Reading a minibinder interface with PemK, one substitution at a time

The target is the growth inhibitor PemK from Bacteroidota: MMYNQGDIVIIKFPFSDLPEVKKRPALVISNDKVNCTGDYLLVQITSKIKNDGLSFKLSPEDFVNNKSLPLESYIRLHKIFLLNSNLILSKATSIKDVCLSEITKNIIKLIN

The starting design is a 64-residue minibinder with three helices: SEDARDKRQFKVAKKAIKIARKMKKNGASKKEIIKFFKKLEKKYGEDALYAYAFLPDILEEDDQ

A model of the two together, with the target as the first chain:
Amino acid sequence: MMYNQGDIVIIKFPFSDLPEVKKRPALVISNDKVNCTGDYLLVQITSKIKNDGLSFKLSPEDFVNNKSLPLESYIRLHKIFLLNSNLILSKATSIKDVCLSEITKNIIKLIN
Amino acid sequence: SEDARDKRQFKVAKKAIKIARKMKKNGASKKEIIKFFKKLEKKYGEDALYAYAFLPDILEEDDQ
Repeated sequence: MMYNQGDIVIIKFPFSDLPEVKKRPALVISNDKVNCTGDYLLVQITSKIKNDGLSFKLSPEDFVNNKSLPLESYIRLHKIFLLNSNLILSKATSIKDVCLSEITKNIIKLIN
Repeated sequence: SEDARDKRQFKVAKKAIKIARKMKKNGASKKEIIKFFKKLEKKYGEDALYAYAFLPDILEEDDQ
């Protein structure tokens, strides 16, 4: 199945020292130029509050059809990774285009 | 329908998160909470996926 930029997906990917816990939400930030290869650029989502200036808070109005996540969620702007589609388990929801544009703008600020 | 599935997944996730936080407050180990989520996944299958995806955060696992 093909995923789109702005989709929030659930992935099979360990981020921690808990190897038995291998699932996390992530935001698809890549466009179709990348996505058509079957690889996706993703950015980590967490419910943990961090005070390092690298989090973007998702509000209920940022989700398409207000289909929010079950916990208050933050995009970790610097935690970008590549993953093949076979490690993406499902689409949970998606964010509105205006929110996606804001997030990508903040990510670009970290590398220009 | 897709809407009914989404509502079911959300309900399972909210309930599981509430139970896990209570378990943690009552002194349950990380291993016990992980076992609870594995039982949840066995019982609800795909519907437990939302809950399982937030398990690292519930356990207060640090970012890398």

The site on PemK combines strands and loops. The strands supply I10, K23, R24, P25, T46 and the stretch from L89 to T93. The loops add L18, E20, V21, S47, K48 and the segment from N66 to L71, so greasy side chains lie among charged and polar ones. At the start, binder helix 1 rests against target K67, P70 and L71, helix 2 meets target E20, V21 and K23, and helix 3 reaches across both strands and loops.

All structures and outcomes here are computed predictions, and none comes from a laboratory measurement. Each mutant is made from the best design so far, called the reference, and compared with it.

Q: What does D63N do in the binder's tail?

A: It scores level with the starting design, which remains the reference. The aspartate only grazes target R24, Q44 and K79, and the neutral asparagine has no stable partner. The charge appears to contribute little.

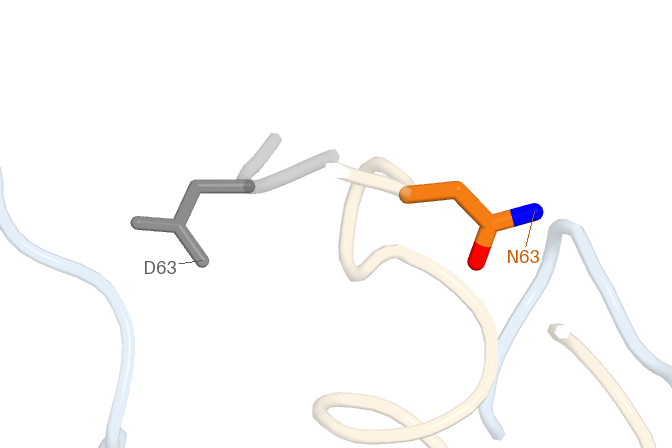
D63N with the old binder overlaid on the new pose, the old side chain gray and the new one orange; target residues, blue in the close-ups, are too distant to be drawn here. Here and below, any dashes link polar atoms that lie close in one sampled model; a bond that most other predictions lack is treated as absent in the text.

Q: How does D6Y fare in helix 1?

A: The modelled interface improves greatly, and this mutant becomes the reference. The aspartate lies against target K67 and forms a salt bridge with it. Tyrosine gives up the bridge, keeps the contact and hydrogen-bonds to the backbone of target S68.

Elsewhere, binder D3 takes over the salt bridge to target K67, binder F10 reaches target L69 and binder K38 meets target E20, while binder Y50 leaves target P70. A plausible reading is that the ring suits the lysine's long hydrocarbon stem and adds a backbone anchor, while a nearby acid still satisfies the charge.

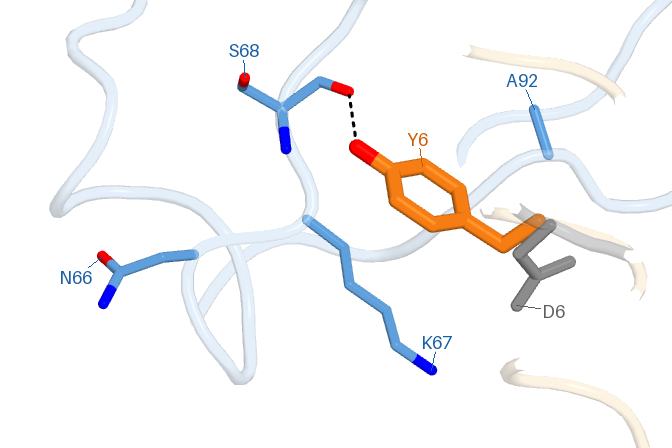
D6Y with target N66, K67, S68 and A92.

Q: What about D3E, one turn earlier?

A: The calculation has no real preference, so D3 stays. Its salt bridge to target K67 dwindles to a faint touch with the longer glutamate, which suggests that this bridge alone is not what makes D6Y valuable.

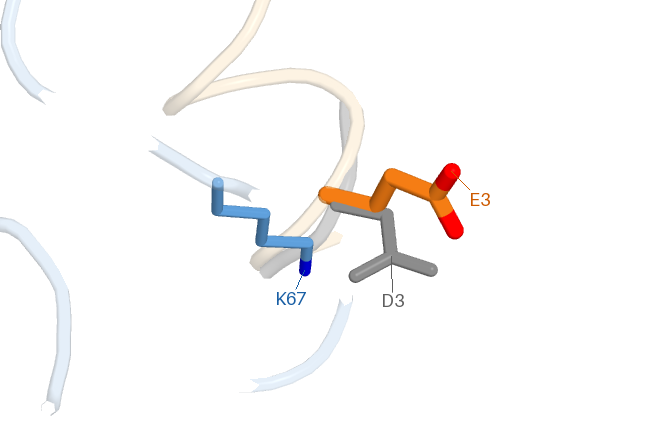
D3E beside target K67.

Q: What follows from F10L in helix 1?

A: Predicted binding is about the same, and the reference keeps F10. Phenylalanine covers target L69 and P70, whereas leucine reaches only P70. A smaller hydrophobic group seems sufficient here.

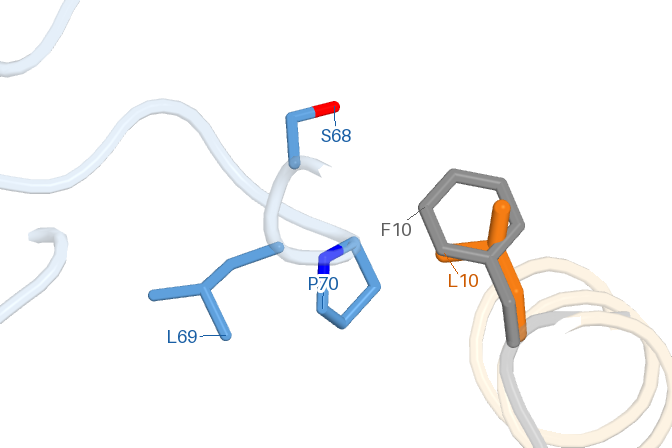
F10L with target S68, L69 and P70.

Q: How does E60Y compare, just past helix 3?

A: It is about equal by the score and is not carried forward. Glutamate leans on target K48, while tyrosine turns to target L18. Binder E41 regains a salt bridge with target K23, and the backbone of binder D63 hydrogen-bonds to target K48, but the rearrangement brings no net benefit.

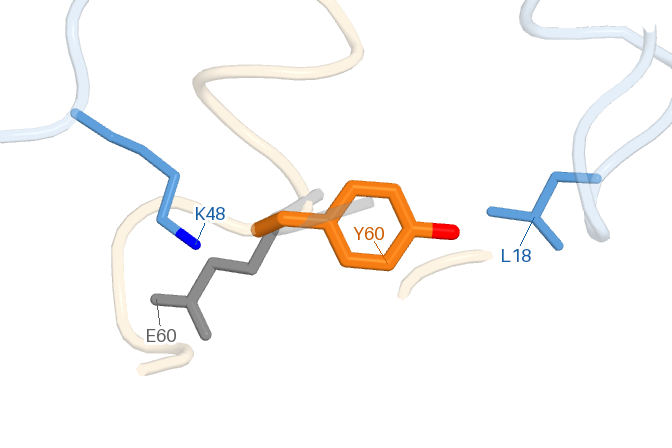
E60Y with target L18 and K48.

Q: What happens with F54Y in helix 3?

A: The modelled interface holds steady, so F54 remains. Phenylalanine nestles among target P25, S47, L69, P70 and L71. Tyrosine keeps these neighbours except L69 and adds a hydrogen bond to target S73. That bond may merely repay the lost contact and the cost of taking a hydroxyl out of water.

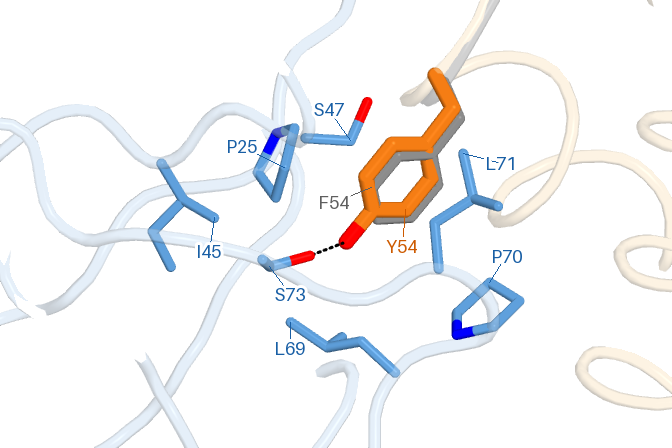
F54Y among target P25, I45, S47, L69, P70, L71 and S73.

Q: And Y50L, in the same helix?

A: This mutant scores above the reference and replaces it. Tyrosine touches target A92 and hydrogen-bonds to its backbone, whereas leucine settles against target I10 and P70. Binder L49 loses its contact with target I10, and binder E60 its contact with target K48. Fitting a nonpolar side chain between isoleucine and proline is apparently worth more than what is surrendered.

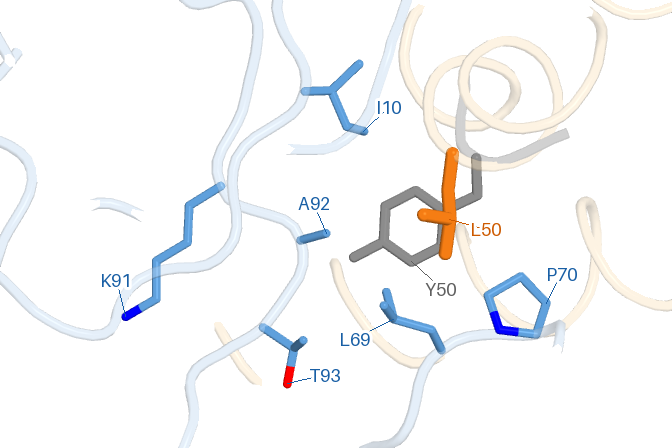
Y50L with target I10, L69, P70, K91, A92 and T93.

Q: What does D63N do on the D6Y+Y50L background?

A: The result is a tie, and the reference stands. Neither side chain holds a lasting contact with the target. A salt bridge between binder K38 and target E20 disappears at no evident cost.

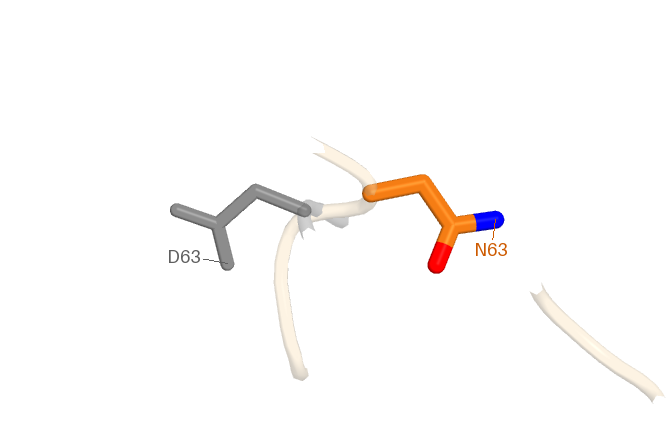
D63N, with no target residue near enough to draw.

Q: How does the tail respond to E61P?

A: Predicted binding hardly moves, and E61 is retained. Glutamate and the more rigid proline both just brush target K48. Binder D57 regains its salt bridge to target R24, while binder K24 comes near the like-charged target K48, two effects that may offset each other.

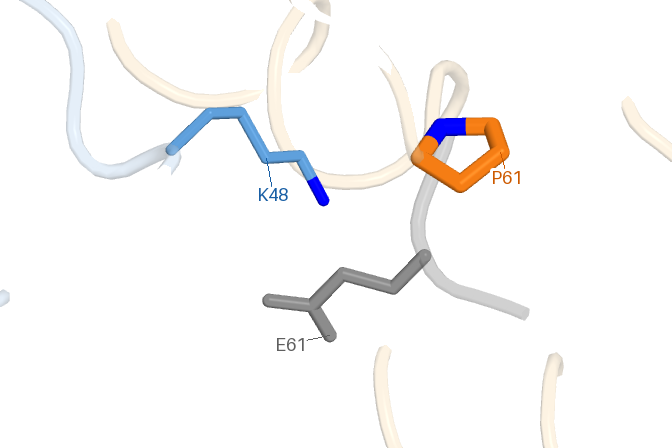
E61P beside target K48.

Q: What comes of I58L in helix 3?

A: It is neither favored nor disfavored by the calculation, so I58 stays. Isoleucine has no persistent target contact, and its isomer leucine only skims target L71. The position seems to lie at the margin of the interface.

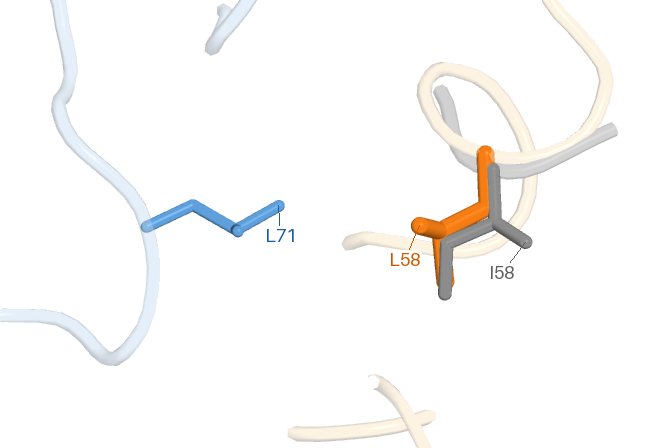
I58L beside target L71.

Q: What comes of Y52L, also in helix 3?

A: Predicted binding is stronger, and the reference is now D6Y+Y50L+Y52L. Tyrosine lies against target E20 and K23, while leucine keeps only K23. Binder Y6 gains contact with target S68 and binder L49 returns to target I10, though binder K38 loses its salt bridge to target E20.

The local contacts alone do not explain the gain. Perhaps the smaller side chain still covers the lysine's stem while letting the rest of the binder sit more snugly.

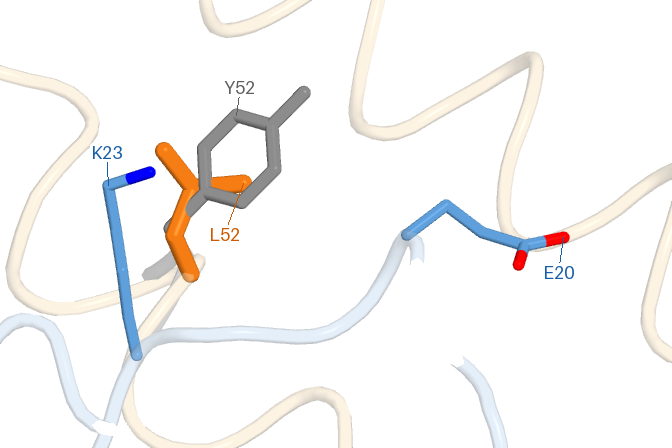
Y52L with target E20 and K23.

Q: Where does D63N stand against this reference?

A: The two are essentially level by the score, and D63 is kept. Neither residue engages the target in a sustained way, consistent with a tail position that contributes little in any background tried.

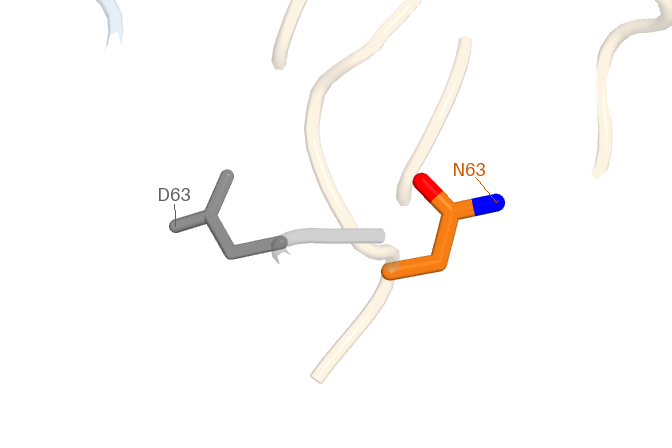
D63N with the old binder overlaid on the new pose and no target residue close enough to show.

Q: How does I58L fare with L52 in place?

A: The modelled interface is no better or worse, leaving the reference as it is. Leucine again makes a glancing contact with target L71 where isoleucine has no firm one, probably too little to matter.

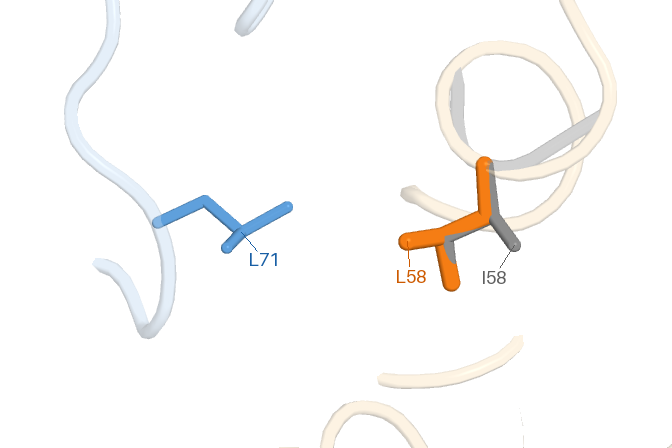
I58L near target L71.

Q: What is the effect of E60D in the tail?

A: It scores alongside the reference and is set aside. Here glutamate rests on target K48 and forms a salt bridge with target K50. The shorter aspartate loses the bridge and scarcely reaches K48, and the backbone hydrogen bond from binder D57 to target K48 also goes. Such polar contacts may be worth little where water competes for them.

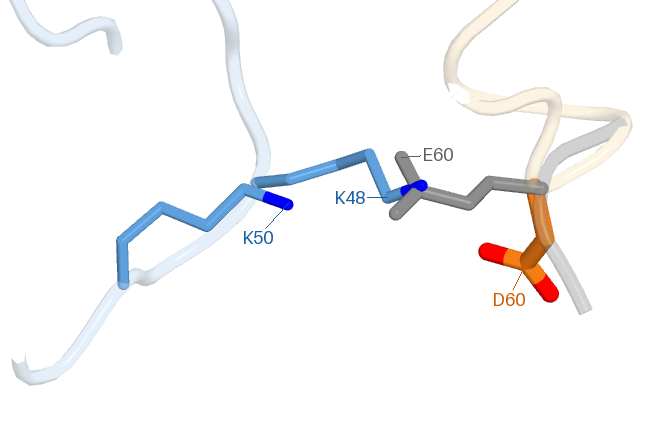
E60D with target K48 and K50.

Q: What does L59A do at the end of helix 3?

A: Predicted binding is largely unchanged, and L59 remains. Leucine touches target L18, while alanine is too short to maintain any contact. This hydrophobic pairing looks dispensable.

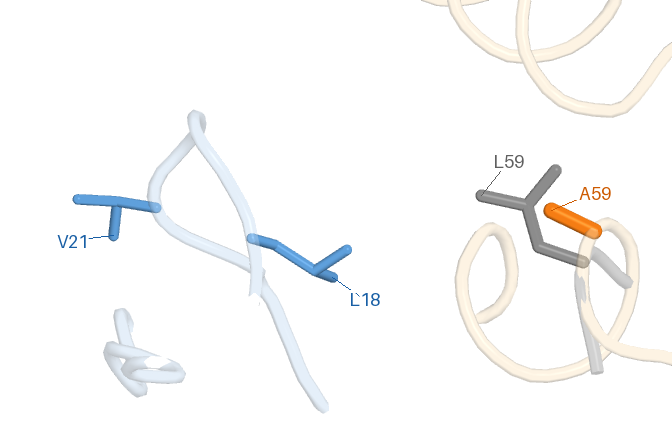
L59A with target L18 and V21.

Q: How does L50K compare, earlier in that helix?

A: The modelled interface deteriorates sharply, so the reference keeps L50. Lysine abandons leucine's contacts with target I10 and P70 and lies against target A92. Binder E2 loses its contact and salt bridge with target K91, and binder R5 its hydrogen bond to that residue's backbone, although binder K14 gains one to the backbone of target P70.

A charge is probably poorly tolerated on this nonpolar patch, and the disturbance seems to spread to helix 1. Tyrosine and lysine both contact target A92 and both score below leucine, which points to the I10 and P70 surface as the more valuable partner.

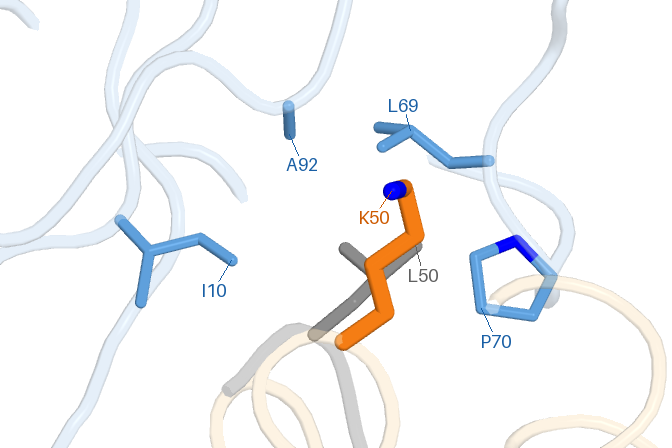
L50K with target I10, L69, P70 and A92.

Q: What happens with D57S in helix 3?

A: The calculation rates it about the same, and D57 stays. Aspartate forms a salt bridge with target R24, hydrogen-bonds to target T46, S47 and K48, and lies against the latter two. Serine keeps only a hydrogen bond to S47. Binder L49, A53 and F54 also lose contact with target K23, P25 and S47, respectively.

The tail may compensate, since binder E61 meets target L18 and binder D62 hydrogen-bonds to target Q44 and T46. A rich polar network is not necessarily an essential one.

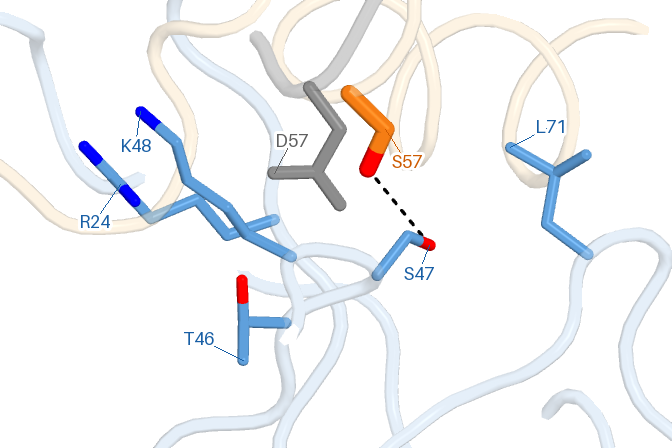
D57S with target R24, T46, S47, K48 and L71.

Q: What does D3E do on the current background?

A: There is no appreciable difference by the score, and the reference is unchanged. As before, aspartate's salt bridge to target K67 gives way to a marginal contact with glutamate, so the bridge appears optional.

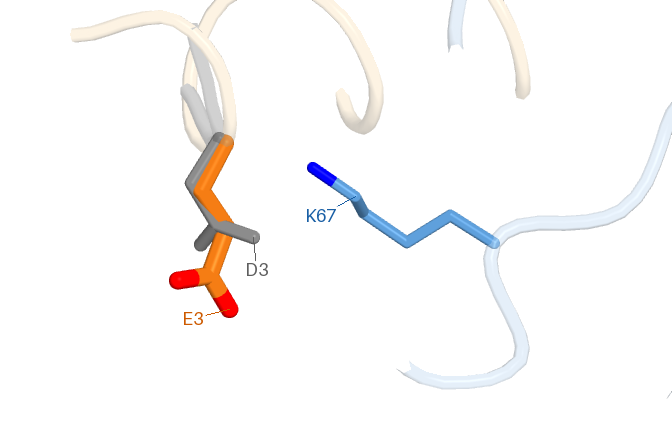
D3E near target K67.

The best design overall is D6Y+Y50L+Y52L, which scores far above the start and has a confidently predicted interface. Its sequence is: SEDARYKRQFKVAKKAIKIARKMKKNGASKKEIIKFFKKLEKKYGEDALLALAFLPDILEEDDQ

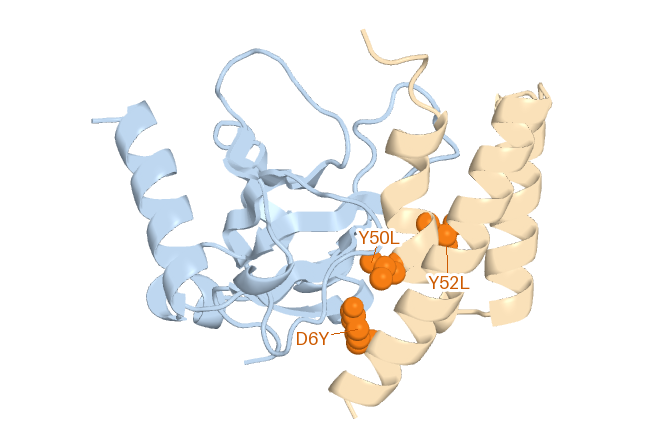
The final complex, with the target pale blue, the binder pale orange and the side chains that differ from the start as orange spheres.

What this target wants, according to the predictions, is well-fitted nonpolar contact from helix 3 supported by an anchor in helix 1. At binder position 6, tyrosine is strongly favored over aspartate, lying along target K67 and hydrogen-bonding to the S68 backbone. Leucine is favored over tyrosine both at binder position 50, against target I10 and P70, and at position 52, against target K23.

Around these, binder position 54 accepts phenylalanine or tyrosine among target P25, P70 and L71, and position 10 accepts phenylalanine or leucine. Binder A13, I17, I34, L49, A53, L55 and P56 extend the modelled nonpolar face, though no mutant tests them. Binder position 57 tolerates aspartate or serine, each hydrogen-bonding to target S47.

The predictions argue most strongly against lysine at binder position 50, and by inference against other charges on that patch. They are indifferent to the substitutions tried at binder positions 3, 58 to 61 and 63, favoring attention to side-chain fit at positions 6, 50 and 52 over adjustments to the tail or to outlying salt bridges.